# A minibinder for a Zeta toxin domain-containing protein

The target is a Zeta toxin domain-containing protein from Pseudomonadota.

Target sequence: MPTLHVIAGPNGCGKSTLTRTKYFGNTLIIDPDAIARRQSDGYAIQSPARVALMQRRAALESCQTHLIETTLSGKGVFRHVESARKKGYTVSLHYIFLESPDVALDRIRNRVKLGGNHVEKEDVKRRFERSYKHLPIMIAQSDEVCLYDNSDSDQPLKIIAKFKYGSWWNEIPDWAVKAIKQSKELDQG

Starting binder sequence: MKKEFTKEEVEDILEEGLYQVDEMAMTPEQAIEYMAKYSNLLSLMSDEDLDYIWNELKYHYYYN

Predicted structure:
């Protein structure tokens, strides 16, 4: 059974750190930054974004285990997840929580060098809120879930709760209770 | 000189733009500019197809 690994959370939450440090076996990691590096030689006519989307489609068509990162701030990722489920994929969700949009904003700004891109606070807040709002939908479509809190830099990527074998294995923190309840309401089948 | 694009081709370009808006934290303006760096496809599109893409990117950025 192929697996779709979904590494999710708002911008700045630590998705790429989790992807690099957790063992996912022999998994194709679809990474636009790696695609851009390979395209450095001249006549690239497709953006890294387009190439990444094509690789996602090809991985589904070949029933290949693969990993995607998503902010969950938009709904476009759910088309891919739904297609994977129809093809019999196991969907394994890793969601990284931040306690507030201010934490996300600070993390984003710390990555930007002097003279770099300004990040609009209202945009960060909107994207943060959408990511959390979409989480119940993603949980409802997942066979396995691991929830992380990356708010405290002294306790990075702290595992908070796991769902596996049809059950939650941990005491559910307050921030996750609502999302899990909403996901159960969506999962009527 | 404009080119006739199939609905599938237009939706593929839109999907690319939405990925940039949703996953790469771009504004609709930035997403259009980024795609234009890689090809002249947008310059070949009809005004109707361009308006469709632009309005969808704006909708998803502000209201999705």

Nothing here rests on measurement; every structure and outcome is predicted.

## Helices 1 and 2 and the loop between them

Step 1 makes two changes to the binder, E16P in helix 1 and Y38Q in helix 2. Predicted binding strength seems far lower than for the starting design, which remains the current lead. Originally, E16 hydrogen-bonds to target S47 and lies against target R50 in a salt bridge, while Y38 rests on target Q46, S47 and P48. The variant cannot be placed reliably. Proline removes the charge and may distort the helix, and glutamine gives up an aromatic surface, but their effects cannot be separated.

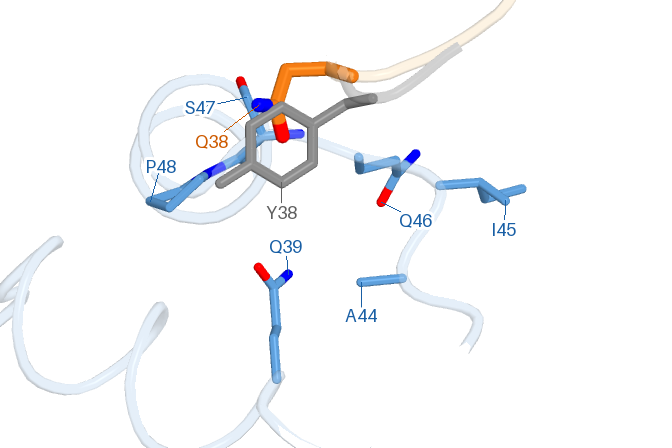
Y38Q, overlaid on the earlier design's pose, with the old side chain gray, the new one orange and target residues, including Q46, S47 and P48, blue. In every panel, a dashed line is a polar contact in that particular model; the text counts only contacts that most of the models share.

Step 2 tries E16D alone. By prediction, this variant should bind less tightly than the current lead. Its position on the target is uncertain, so its contacts are unknown. Aspartate keeps the charge but is one carbon shorter, suggesting that reach toward target S47 and R50 matters.

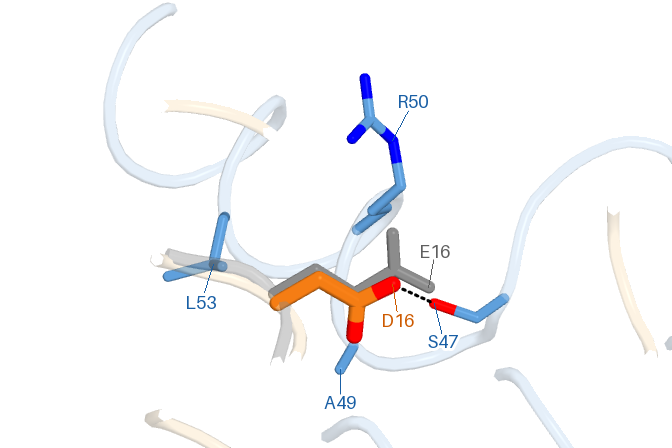
E16D beside target S47, A49, R50 and L53.

Step 3 pairs E16K with Y34I in helix 2. With both in place, the modelled binder plausibly binds worse, and neither is kept. Again, no dependable placement emerges. Lysine could repel target R50, while isoleucine removes the ring that leaned on target P48; either or both may be responsible.

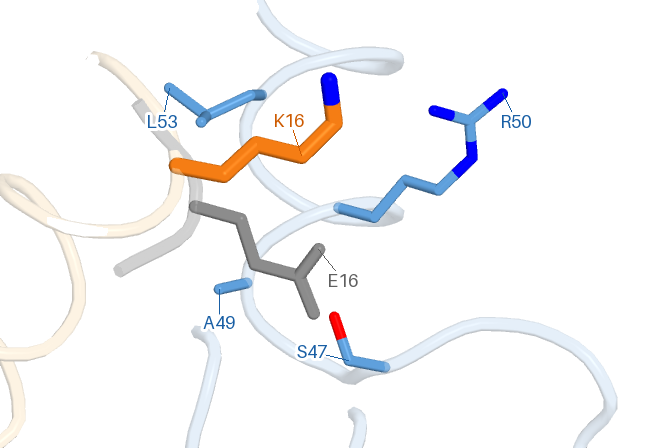
E16K beside target S47, A49, R50 and L53.

Step 4 combines D12E in helix 1 with Y34W. My reading of the prediction is that binding is about unchanged, so the current lead stays. E12 gives up the salt bridge to target R57 and only grazes R50, while W34 merely brushes target S47 and P48. Elsewhere, binder Y19 gains packing against target A52, and binder M24 against target P32. These gains may offset the losses.

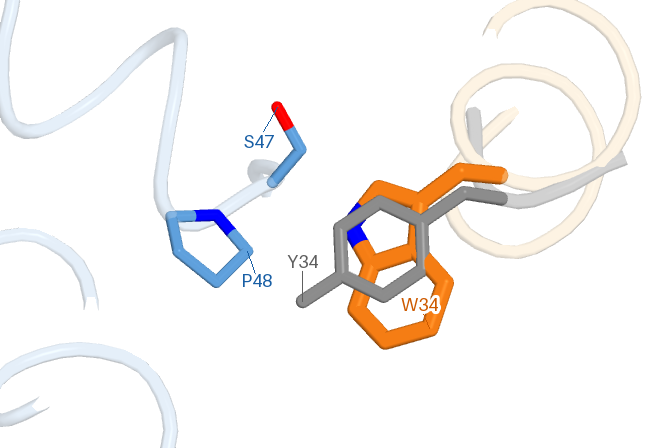
Y34W beside target S47 and P48.

Step 5 makes A25G in the loop after helix 1. Relative to the current lead, it gives a roughly equivalent binder in the model and is not carried forward. Alanine skims target N11 and R127, and glycine skims D123 and R127, so the methyl group probably contributes little in this design.

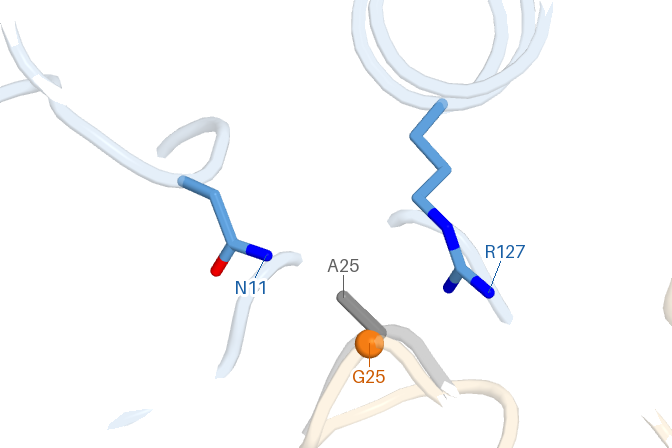
A25G near target N11 and R127.

## Helix 3

Step 6 introduces L41E in helix 3. Computed binding strength seems higher, and this variant becomes the current lead. Leucine has no lasting contact with the target, whereas glutamate forms a salt bridge with target R50, the partner of binder E16. Arginine can engage more than one carboxylate, so the likely benefit is an added charge pair from a previously idle position.

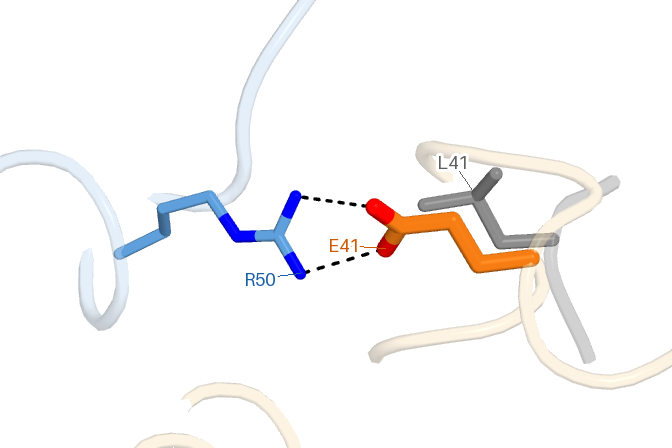
L41E beside target R50.

## Around target S73 and R130

Step 7 places D22H in helix 1. The variant is expected to bind less tightly than the current lead and is set aside. Both residues make backbone hydrogen bonds to target T71 and S73 and sit against G74, so the local contacts do not explain the drop. Farther away, binder Q20 loses its packing against target A49, and binder N64 trades its backbone bond to target R130 for a bond to the backbone of S73. These shifts, or the lost negative charge, may be the cost.

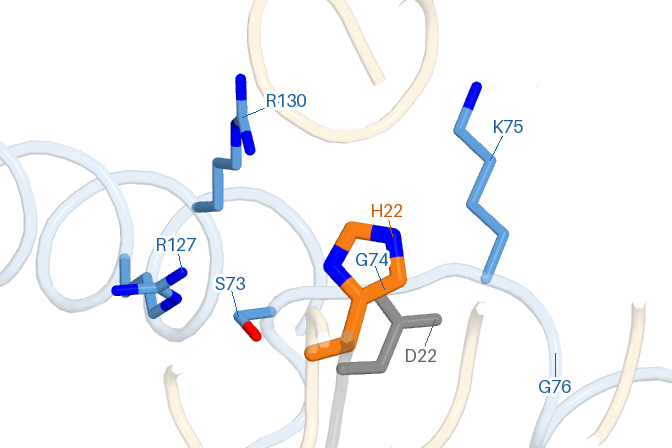
D22H with target S73, G74, K75, R127 and R130.

Step 8 tests Y61Q in helix 4. With glutamine in place, the prediction points to worse binding, so tyrosine stays. Y61 lies against target R126 and hydrogen-bonds to it through both side chain and backbone. Q61 keeps the bonds to target D123 and R130 and adds one to R127, but lets go of R126. The hold on R126 therefore appears to be worth more than the new bond.

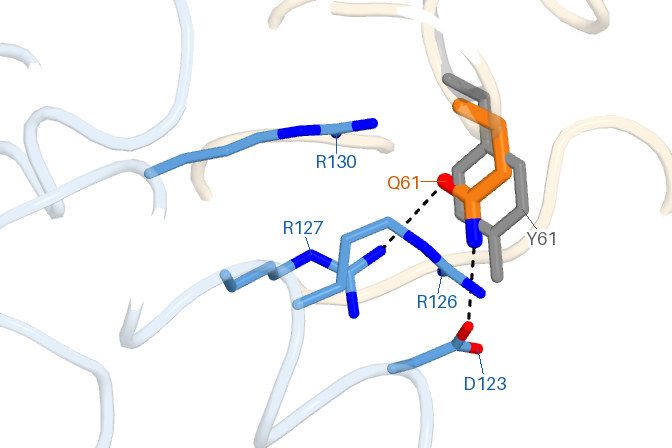
Y61Q among target D123, R126, R127 and R130.

## Helix 1 and the binder's C-terminal region

Step 9 makes Q20V in helix 1. I expect from the model that it strengthens binding, and it joins L41E in the current lead. Valine itself only grazes target A49, which glutamine packed against. However, binder M24 now settles against target P32 and A49, and binder Y34 shifts from target P48 to S47. A smaller, nonpolar side chain may let its neighbours fit this partly hydrophobic patch more closely.

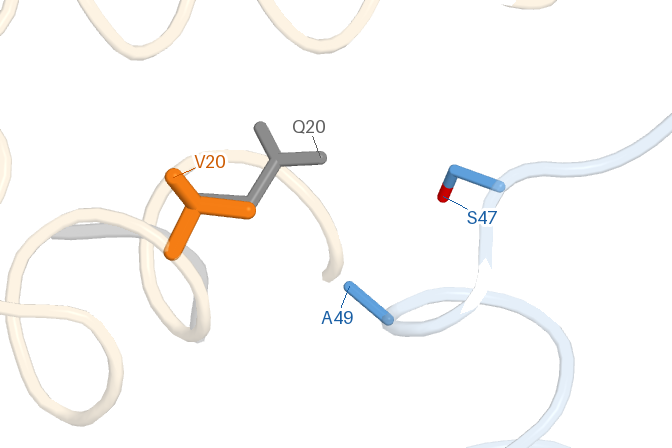
Q20V beside target S47 and A49.

Step 10 tries E16M. Relative to the current lead, it makes a poorer predicted binder and is dropped. Methionine still lies along target R50, but the salt bridge and the hydrogen bond to target S47 are gone. Length and packing apparently cannot replace glutamate's carboxylate.

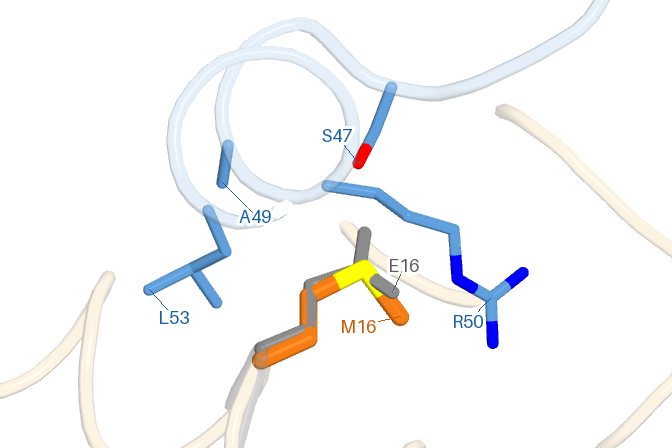
E16M beside target S47, A49, R50 and L53.

Step 11 makes N64Q at the binder's C-terminus. Predicted binding strength seems about level with the current lead, which keeps N64. Asparagine only brushes target K75 and R130 here. Q64 gains a backbone hydrogen bond to R130 while binder Y62 loses its own, an exchange that probably cancels out.

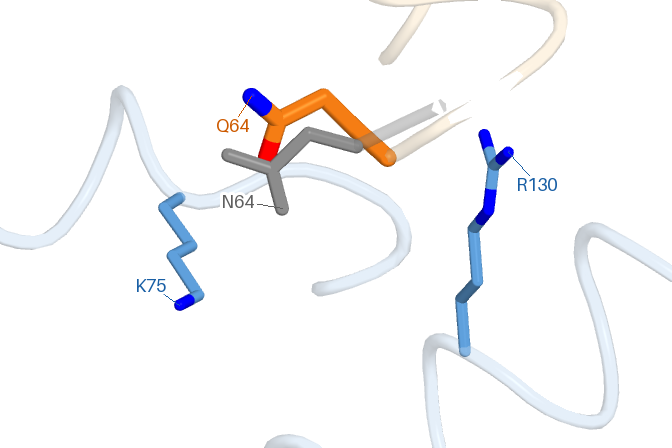
N64Q near target K75 and R130.

Step 12 returns to E16D, now alongside E41 and V20. According to the model, this variant should bind far less tightly than the current lead, so E16 stays. D16 retains the packing and salt bridge with target R50 but loses the hydrogen bond to S47. Binder M24 also comes away from target P32 and A49, and binder Y38 from target Q46. Taken with the other replacements here, this suggests that position 16 needs both charge and length to engage R50 and S47 together.

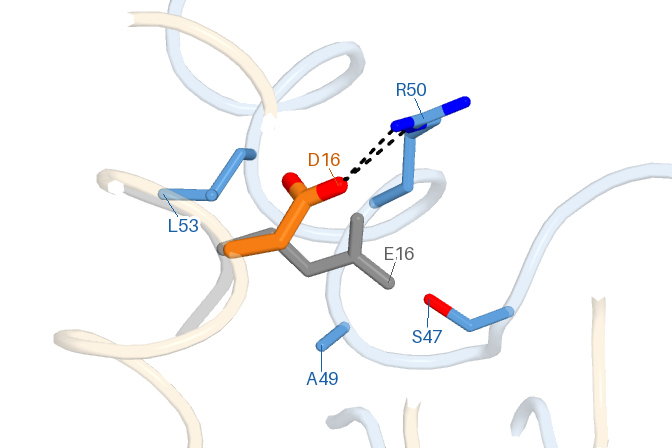
E16D with target S47, A49, R50 and L53.

Step 13 combines Y19L and V20D in helix 1. With this pair in place, the modelled binder plausibly binds far worse, and the current lead stands. L19 still meets target P32, A49 and L53, and D20, like valine, just skims A49. Although binder Y34 regains target P48, binder D22 loses its backbone bond to target S73, E23 a hydrogen bond to target T71, and M24 its packing against target A49. Losing the broad ring, or putting a charge beside a nonpolar patch, may unsettle the helix, but neither change is tested alone.

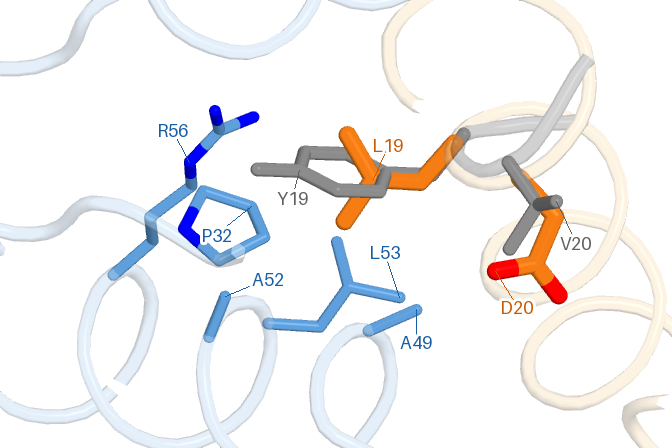
Y19L and V20D with target P32, A49, A52, L53 and R56.

Step 14 makes M24F at the end of helix 1. My expectation from the model is that binding stays about the same, and methionine is retained. Both side chains rest against target P32 and A49, suggesting that either hydrophobic group covers this patch adequately.

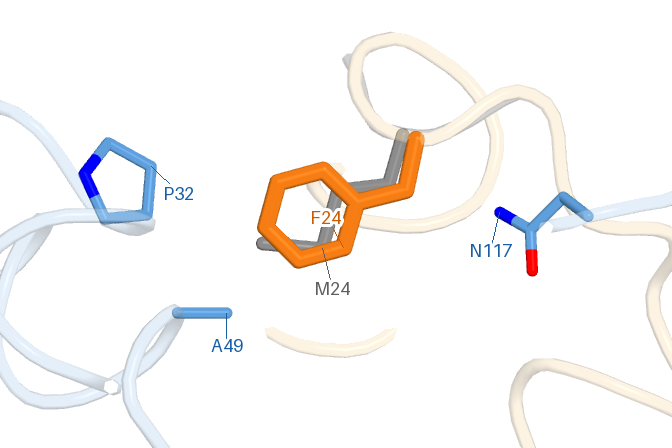
M24F near target P32, A49 and N117.

Step 15 pairs H60D with Y61H in helix 4. Relative to the current lead, the pair makes a better predicted binder, and both changes are kept. H60 only skirts target G74, K75 and R130, whereas D60 makes a backbone hydrogen bond to R130. H61 preserves the hydrogen bonds to target R126 and R130 and the packing against D123, but loses the bond to D123 and the packing against R126. Binder V21 also loses its backbone bond to target R127. Aspartate may suit these basic surroundings, and histidine, unlike glutamine, stays bonded to R126, but the credit cannot be divided.

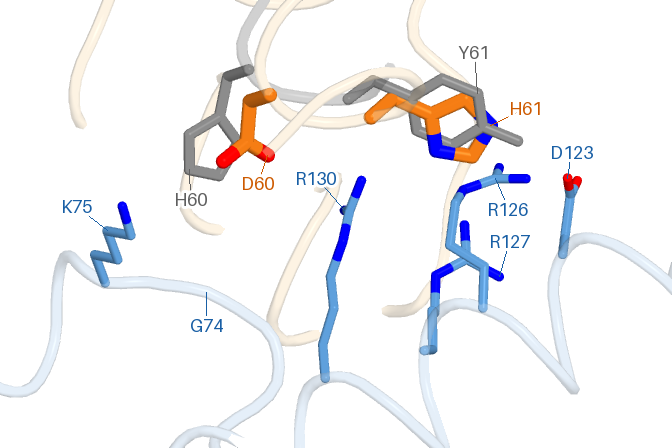
H60D and Y61H with target G74, K75, D123, R126, R127 and R130.

## The whole interface

The best design overall carries Q20V, L41E, H60D and Y61H. It is predicted to bind far better than the start, with a confidently modelled interface.

Final binder sequence: MKKEFTKEEVEDILEEGLYVVDEMAMTPEQAIEYMAKYSNELSLMSDEDLDYIWNELKYDHYYN

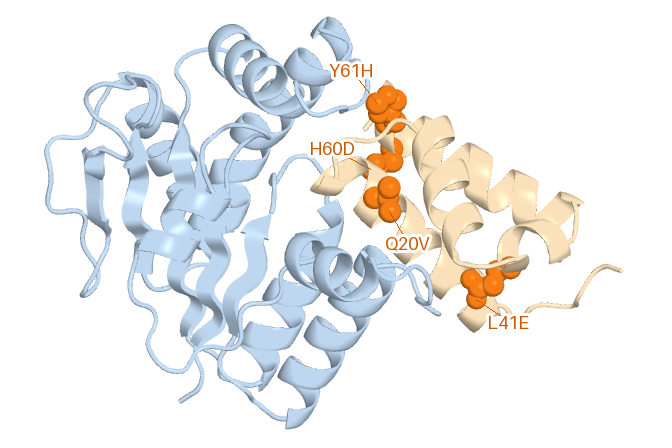
The final complex, with the target pale blue, the binder pale orange and the side chains that differ from the start as orange spheres.

The predictions favor acidic side chains facing the target's arginines. The clearest case is glutamate at binder position 16, reaching target S47 and R50, supported by another glutamate at 41. Binder D12 and E15 pair with target R57, and D22 and E23 hold the target's T70 to G74 stretch, though of these only D22 is changed alone.

Around target P32 and Q46 to L53, the favored design has tyrosines at binder positions 19, 34 and 38, a small nonpolar residue at 20, and a hydrophobic one at 24, where methionine and phenylalanine fare alike. Facing target R126 and R130, the predictions favor aspartate at binder position 60 together with histidine at 61, preserving the hydrogen bonds to R126.

They disfavor shortening or neutralizing binder E16, histidine at 22 and glutamine at 61. The combinations containing proline or lysine at 16, and leucine at 19 with aspartate at 20, are also expected to weaken binding.